Scientist: The target is a betaproteobacterial serine protease: MLRPARRRILALGLLGGLLPLQAWADFPGTIARVKQSVVAVGTYVPVGNPRFRFLGTGFVVGDGNRVVTNAHVLASVPEGSDEKLVIALPGSGRVVARPVRREAADPDHDLALLRFDGPPLPALSLGDSSAVREGQDVAITGFPLGGSIGIVPVTHKGIVSALTPVGQPLASAQQLDSKTVRRLSLGGYTVLQLDIVSYPGNSGSPLYDPESGAVLGILNMVFVKGTKESALTNPSGISYAIPVSFLKALIGP

The starting minibinder is: SDDEEIAELQERLQELSDYIAELRELINDLPDDDEERRAELLAEAQAAMEAFERAFERYREVVRRR

Here is the predicted structure of the unmutated complex.
Amino acid sequence: MLRPARRRILALGLLGGLLPLQAWADFPGTIARVKQSVVAVGTYVPVGNPRFRFLGTGFVVGDGNRVVTNAHVLASVPEGSDEKLVIALPGSGRVVARPVRREAADPDHDLALLRFDGPPLPALSLGDSSAVREGQDVAITGFPLGGSIGIVPVTHKGIVSALTPVGQPLASAQQLDSKTVRRLSLGGYTVLQLDIVSYPGNSGSPLYDPESGAVLGILNMVFVKGTKESALTNPSGISYAIPVSFLKALIGP
Amino acid sequence: SDDEEIAELQERLQELSDYIAELRELINDLPDDDEERRAELLAEAQAAMEAFERAFERYREVVRRR
Repeated sequence: MLRPARRRILALGLLGGLLPLQAWADFPGTIARVKQSVVAVGTYVPVGNPRFRFLGTGFVVGDGNRVVTNAHVLASVPEGSDEKLVIALPGSGRVVARPVRREAADPDHDLALLRFDGPPLPALSLGDSSAVREGQDVAITGFPLGGSIGIVPVTHKGIVSALTPVGQPLASAQQLDSKTVRRLSLGGYTVLQLDIVSYPGNSGSPLYDPESGAVLGILNMVFVKGTKESALTNPSGISYAIPVSFLKALIGP
Repeated sequence: SDDEEIAELQERLQELSDYIAELRELINDLPDDDEERRAELLAEAQAAMEAFERAFERYREVVRRR
């Protein structure tokens, strides 16, 4: 039989937020906060037609003037190109674009950092991907079709379905030697395999904790590869996220 | 069977994913003033996304039953 004092213990569990005990009621609030930090990454050519061209999704971190995306999102815009990289926020009636410059990249983990000047945007906090477990609830928010007028960020929730090793495709077991196995092990890393609806345009979206909004990874839609057997176990529509630890390493202390 | 349905759903999901990617490229390449064609492609992309979501939810259901 529960006493009134045990109800106080449940209320004390909300001290970190000063909110009601209904933690699942916080997810819509988390979405509202997260989407203020999610941006479309693209190019702008003032005399072009179209003038804006969508490349992928990104999100704001740090001091509010730094944007994370996948390195491959930027691949069609070589350094020194006359096309100007921009971020865009969806707004009523108009796309508001801000120029960005390349700050850093980690092509091995498909990560890039961009920076913009002027007033900061709300930034996402970075969580701890080393603590992520299979079955953990996670969400993504991004722009599956771009930042065109009338397109809003789309949020999907699901779970981390596996912690999956990735690296160079392996030859058949008969072709492996100790040097090849050692080299692949040294160059490989673990990704977060997701059971979340995602679309080809979502590359660069934050993977985050639905309760706190802390980023756990960065969505990567080009990561699905394999042999015939991998195709059967990694169907189209399954997404992967790069653990946020690699982003923290790219940003530095 | 469940295995046959899973294989059919995987093929359907791949087809829809490829189609959505194609529609995104078409939308991205449209001139700024081609509003009617843009609206048509966006509506078609939205319908394809809804079909993808239905197939994905069915895929989850069948996989969970195993």

How does it sit?

Colleague: Two helices lie against the target. The first runs past the target's Ser236, Pro200 and Phe54, and the connecting loop meets target residues 49 to 51. The second covers the target's Leu145, Tyr199 and Val197, ending with a salt bridge from binder Arg60 to target Asp195. All structures and binding effects here are computed estimates, not measurements.

Scientist: Which binds more tightly, S17N/R24Q or the start?

Colleague: The mutant, by prediction, so it becomes the incumbent. Asn17 brushes the target's Ser198 and Tyr199, which serine missed. Gln24 keeps arginine's packing on target Phe54 and Leu145 without the charge. Either could be responsible.

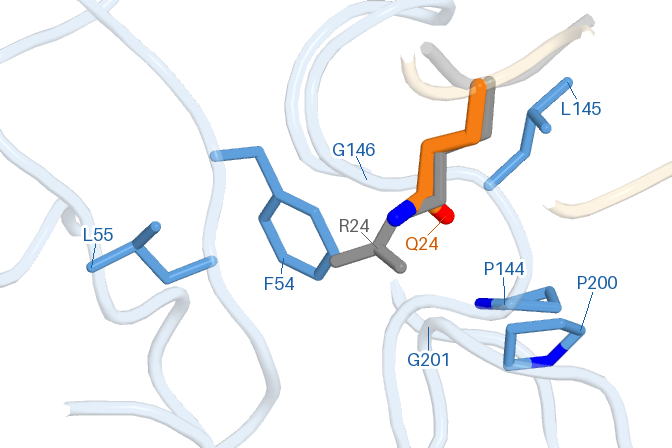
R24Q near target Phe54 and Leu145, with the old side chain gray, the new orange and target residues blue. In every panel, a dashed line is a polar contact in that particular model; a bond that most other predictions lack is treated as absent in the text.

Scientist: Is E53L a stronger binder than the incumbent, or weaker?

Colleague: Far weaker in the prediction, with no reliable placement. Glu53 packs on target Val197 and hydrogen-bonds to target Tyr199. Leucine's side chain cannot make that bond, which probably matters.

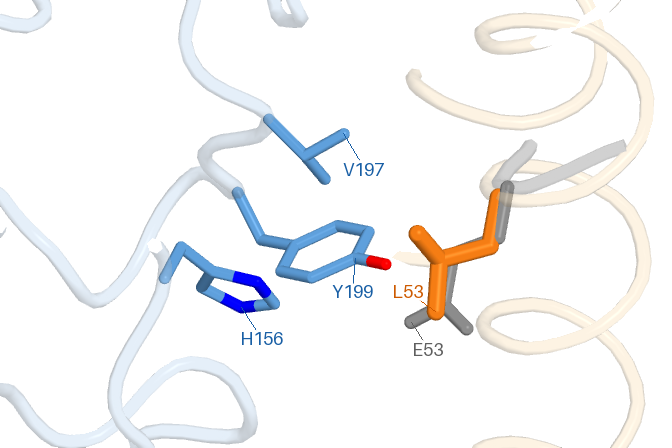
E53L beside target His156, Val197 and Tyr199.

Scientist: Is N17S/Q24F tolerated without loss of affinity?

Colleague: No, predicted affinity falls. Ser17 has no lasting contact, and Phe24 trades target Phe54 for Pro144. The incumbent keeps Asn17 and Gln24.

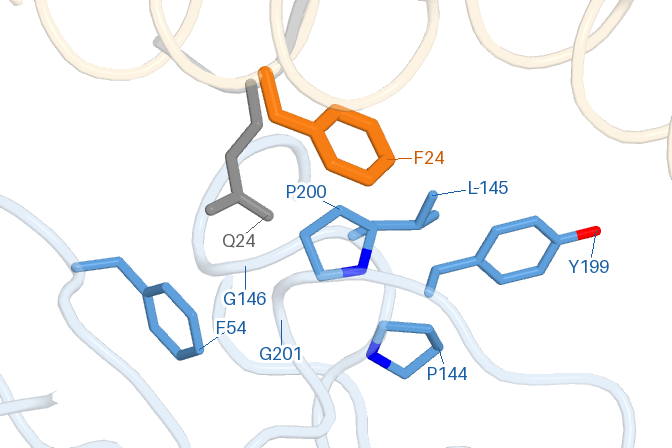
Q24F among target Phe54, Pro144 and Leu145.

Scientist: How does D29L/M49D compare?

Colleague: The incumbent is expected to bind far better, and the mutant finds no convincing pose. Asp29's salt bridge to target Arg53 is removed, and a charge replaces the methionine lying on target Pro144 and Tyr199. Both changes look costly.

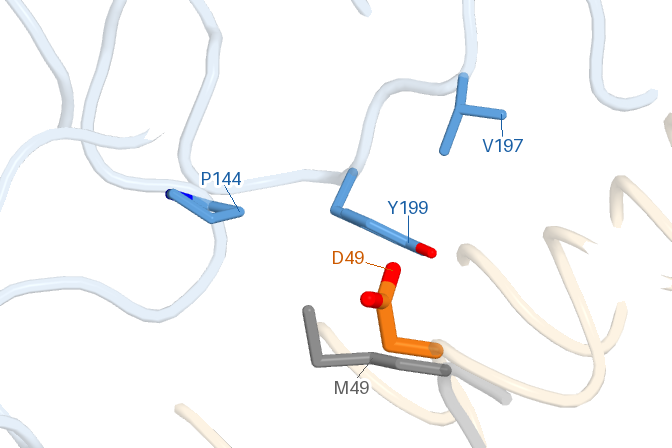
M49D, laid onto the earlier pose, near target Pro144 and Tyr199.

Scientist: Stronger or weaker with D32E?

Colleague: Much weaker, as modelled. Yet glutamate keeps aspartate's hydrogen bonds to target Asn49 and Arg51 and its packing on Pro50. These contacts don't explain the drop.

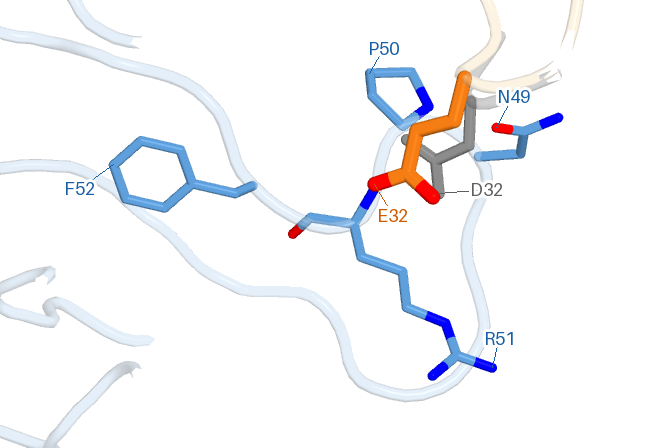
D32E beside target Asn49, Pro50 and Arg51.

Scientist: Does affinity survive N17F/F52Y?

Colleague: Yes, it is even predicted to improve, making this the incumbent. Phe17 packs against the target's Tyr199, Pro200 and Met221, which asparagine only grazed. Tyr52 keeps a ring on target Val197 and Tyr199 and adds a hydroxyl. Their contributions can't be separated.

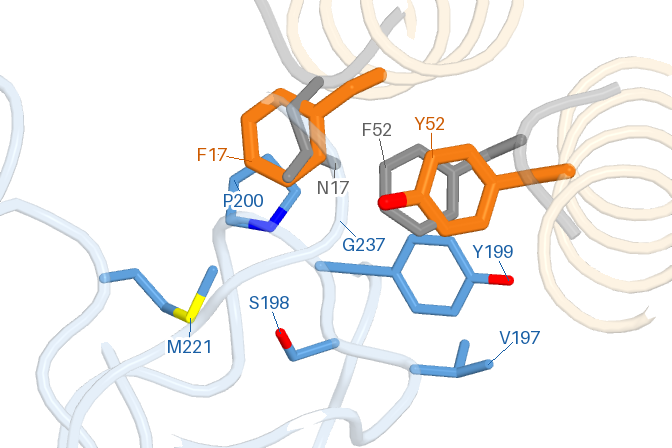
N17F and F52Y around target Val197, Tyr199, Pro200 and Met221.

Scientist: Which binds better, L30F/M49V or the incumbent?

Colleague: The incumbent, by a wide predicted margin. Position 30 only skims target Pro50 either way. Val49 loses target Pro144 and the backbone hydrogen bond to Tyr199, suggesting that methionine's reach matters.

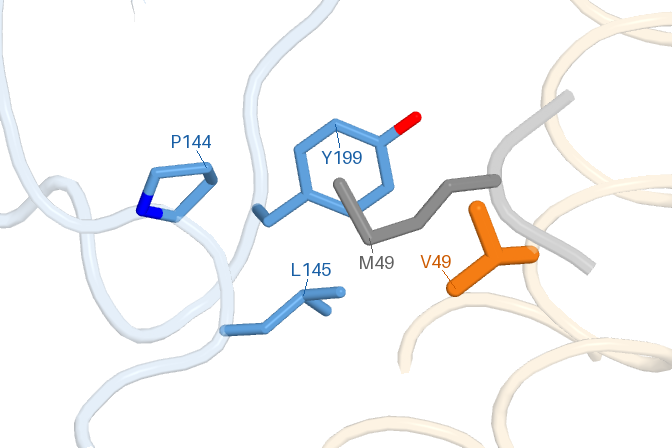
M49V near target Pro144, Leu145 and Tyr199.

Scientist: Does A21L/A45L strengthen or weaken binding?

Colleague: It weakens predicted binding. Leu21 gains packing on target Pro200, but Leu45 hardly meets the target's Leu145, where alanine sat snugly. The binder's Met49 also loses contacts, so the bulk may displace the second helix.

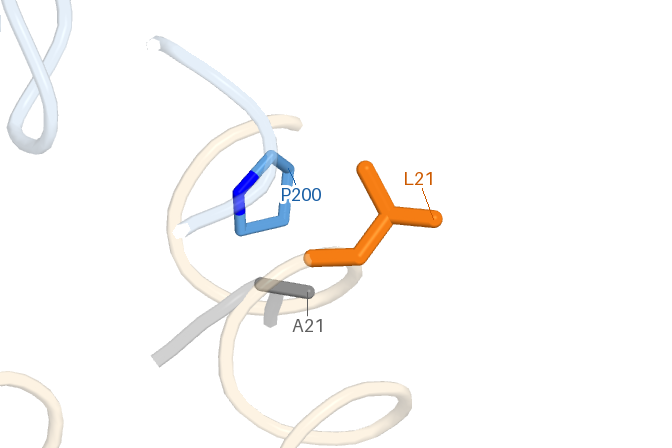
A21L beside target Pro200.

Scientist: Is Y59R tolerated?

Colleague: Yes, computed affinity improves, and it is carried forward. Tyrosine only grazed the target's Ser236 and Gly237, whereas arginine hydrogen-bonds to the backbone of both. A long, flexible donor seems to suit that loop.

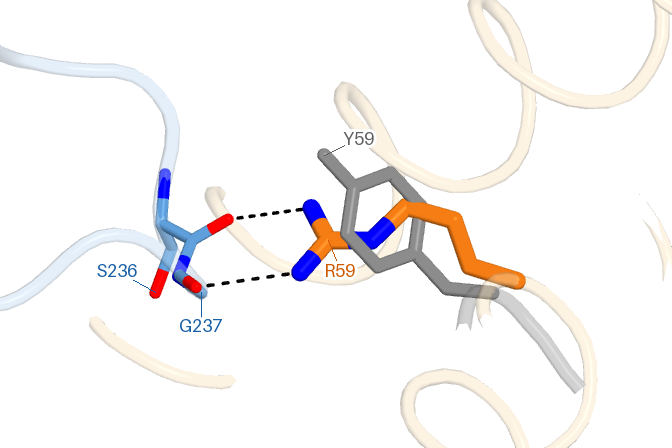
Y59R beside target Ser236 and Gly237.

Scientist: Which is tighter, N28I/P31L or the incumbent?

Colleague: The incumbent, in the prediction. Leu31 gains packing on target Asn49, and Ile28 still meets target Phe54. But Asn28's hydrogen bonds to the Arg53–Phe54 strand of the target disappear, plausibly the larger effect.

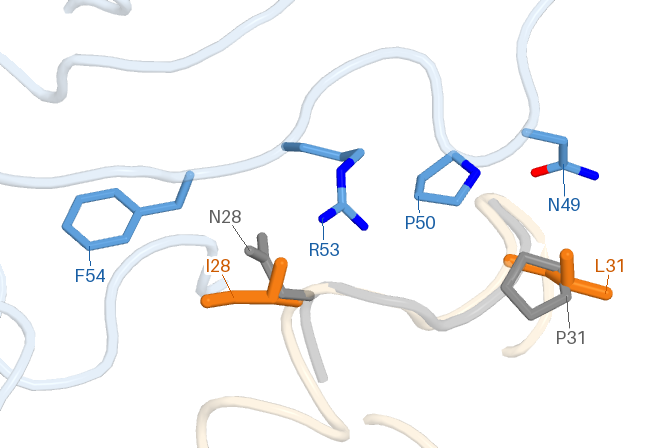
N28I and P31L near target Asn49, Pro50, Arg53 and Phe54.

Scientist: Is Q24L/Y52V stronger or weaker?

Colleague: Far weaker, by computation. Leu24 still packs on target Leu145 but lacks glutamine's hydrogen bond to the target's Gly201 backbone. Val52 loses target Val197 and the bonds that tyrosine makes to Ser236 and Gly237 in the incumbent. Either loss could matter.

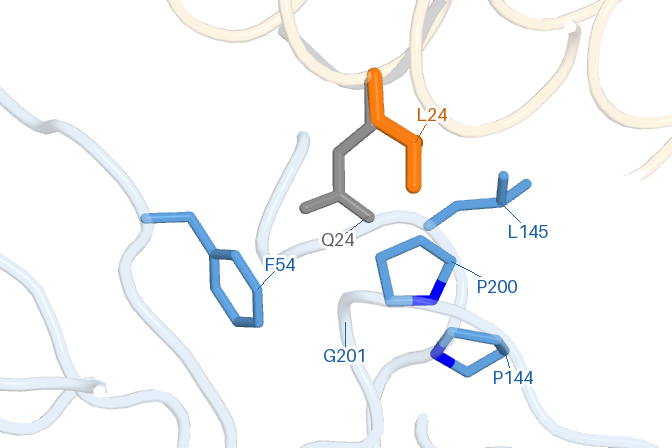
Q24L near target Leu145, Pro200 and Gly201.

Scientist: Is affinity retained with Q14F/L30I?

Colleague: Yes, predicted affinity is about unchanged, so the incumbent stays. Phe14 exchanges a hydrogen bond to target Ser236 for packing on Val224, Ala231 and Ile238, perhaps an even trade. Position 30 remains peripheral.

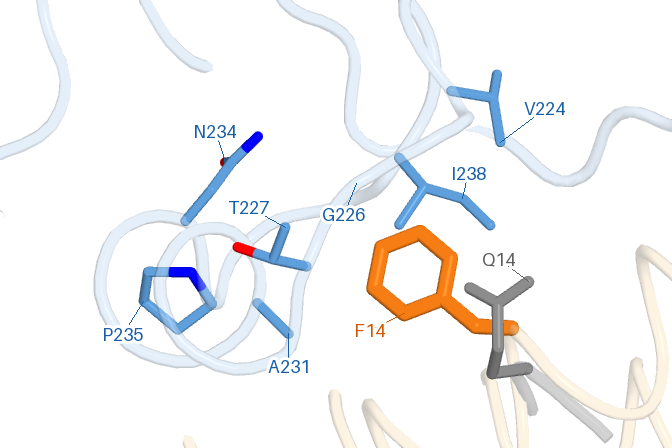
Q14F near target Val224, Ala231 and Ile238.

Scientist: How does N28L/A45S fare against the incumbent?

Colleague: It is expected to bind less tightly. Like isoleucine, Leu28 touches target Phe54 without asparagine's hydrogen bonds to that strand. The more polar Ser45 also loosens contact with target Leu145.

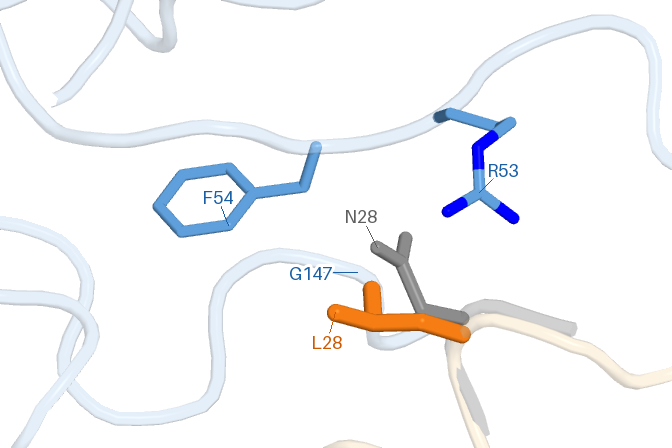
N28L beside target Arg53 and Phe54.

Scientist: Stronger or weaker with I27F/R59A?

Colleague: Weaker, as predicted binding goes. Neither residue at 27 holds a steady contact here, while Ala59 gives up arginine's bonds to target Ser236 and Gly237. That fits the earlier gain from arginine alone.

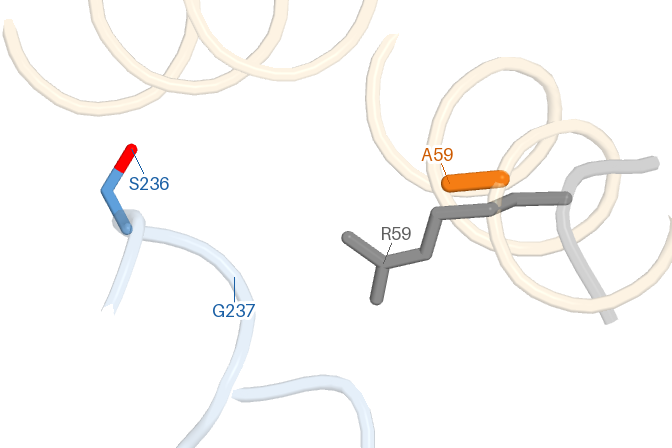
R59A near target Ser236 and Gly237.

Scientist: Is L13M/F17N tolerated?

Colleague: Yes, modelled affinity improves, giving a new incumbent. Met13, like leucine, only brushes the target. Asn17 gives up target Met221 but keeps Tyr199 and Pro200 and hydrogen-bonds to the Ser198 backbone. Binder Asp18 also gains a salt bridge to target Lys225. Tyr52 may therefore have driven the N17F/F52Y gain, though no mutant isolates it.

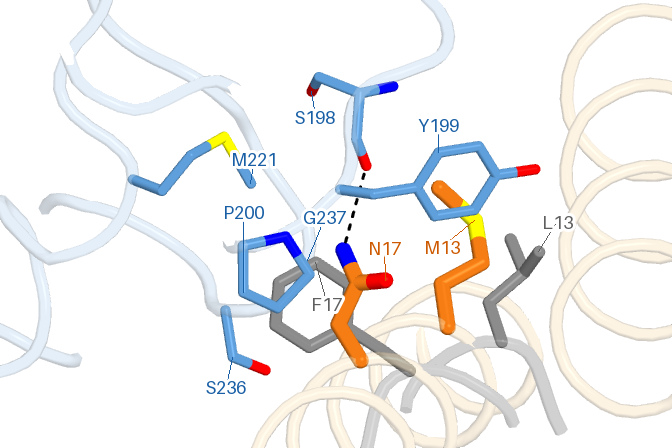
F17N and L13M near target Ser198, Tyr199, Pro200 and Gly237.

Scientist: Which binds more tightly, Q10L or the incumbent?

Colleague: Neither; their predictions look equivalent, and Gln10 stays. Both side chains rest on target Ile238, and leucine's added contact with Gly237 brings no evident benefit.

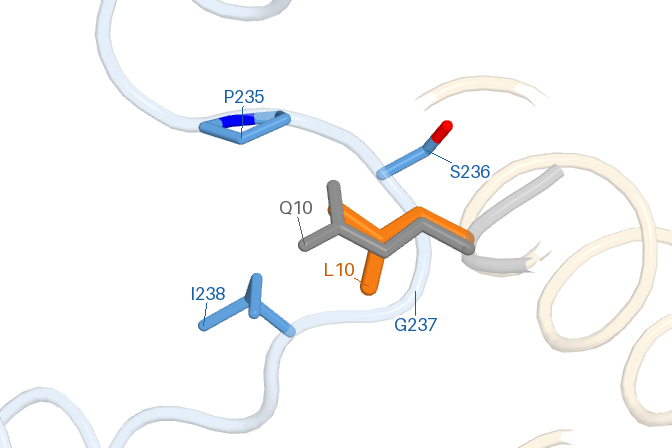
Q10L beside target Gly237 and Ile238.

Scientist: Which design is best overall?

Colleague: The one carrying L13M/S17N/R24Q/F52Y/Y59R, predicted to bind far better than the start, with a confidently modelled interface: SDDEEIAELQERMQELNDYIAELQELINDLPDDDEERRAELLAEAQAAMEAYERAFERRREVVRRR

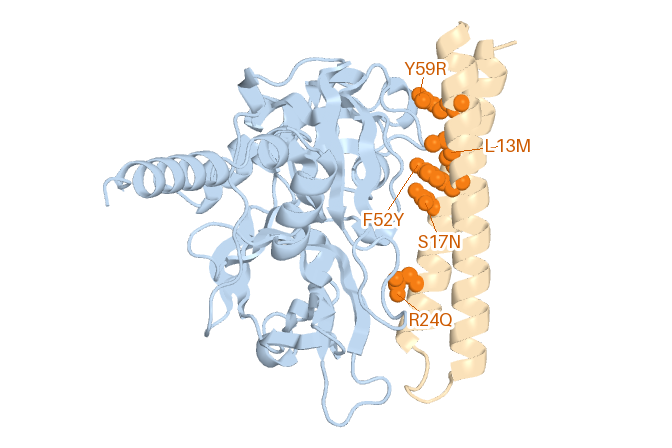
The final complex, with the target pale blue, the binder pale orange and side chains differing from the start as orange spheres.

Scientist: What does this target want from a binder?

Colleague: The predictions favor hydrophobic cover over the target's Pro144, Leu145, Val197 and Tyr199. The binder supplies it with a long Met49, a small Ala45 and aromatic rings at 52 and 56.

Around that core, they favor polar side chains that reach the target's backbone: Asn17 to Ser198, Gln24 to Gly146 in the final pose, and Asn28 to Phe54. Arg59 is favored too, although its bonds to the target's Ser236 and Gly237 are not evident in the final pose. Binder Glu53 bonds to target Tyr199, and binder Asp18, Asp29, Asp32 and Arg60 pair with target Lys225, Arg53, Arg51 and Asp195, respectively.

The clearest things to avoid are leucine at 53 and glutamate at 32. Evidence from paired substitutions also argues against hydrophobic residues at 24 or 28, a short or charged residue at 49, valine at 52 and replacing Ala45. Positions 10 and 14 appear more forgiving.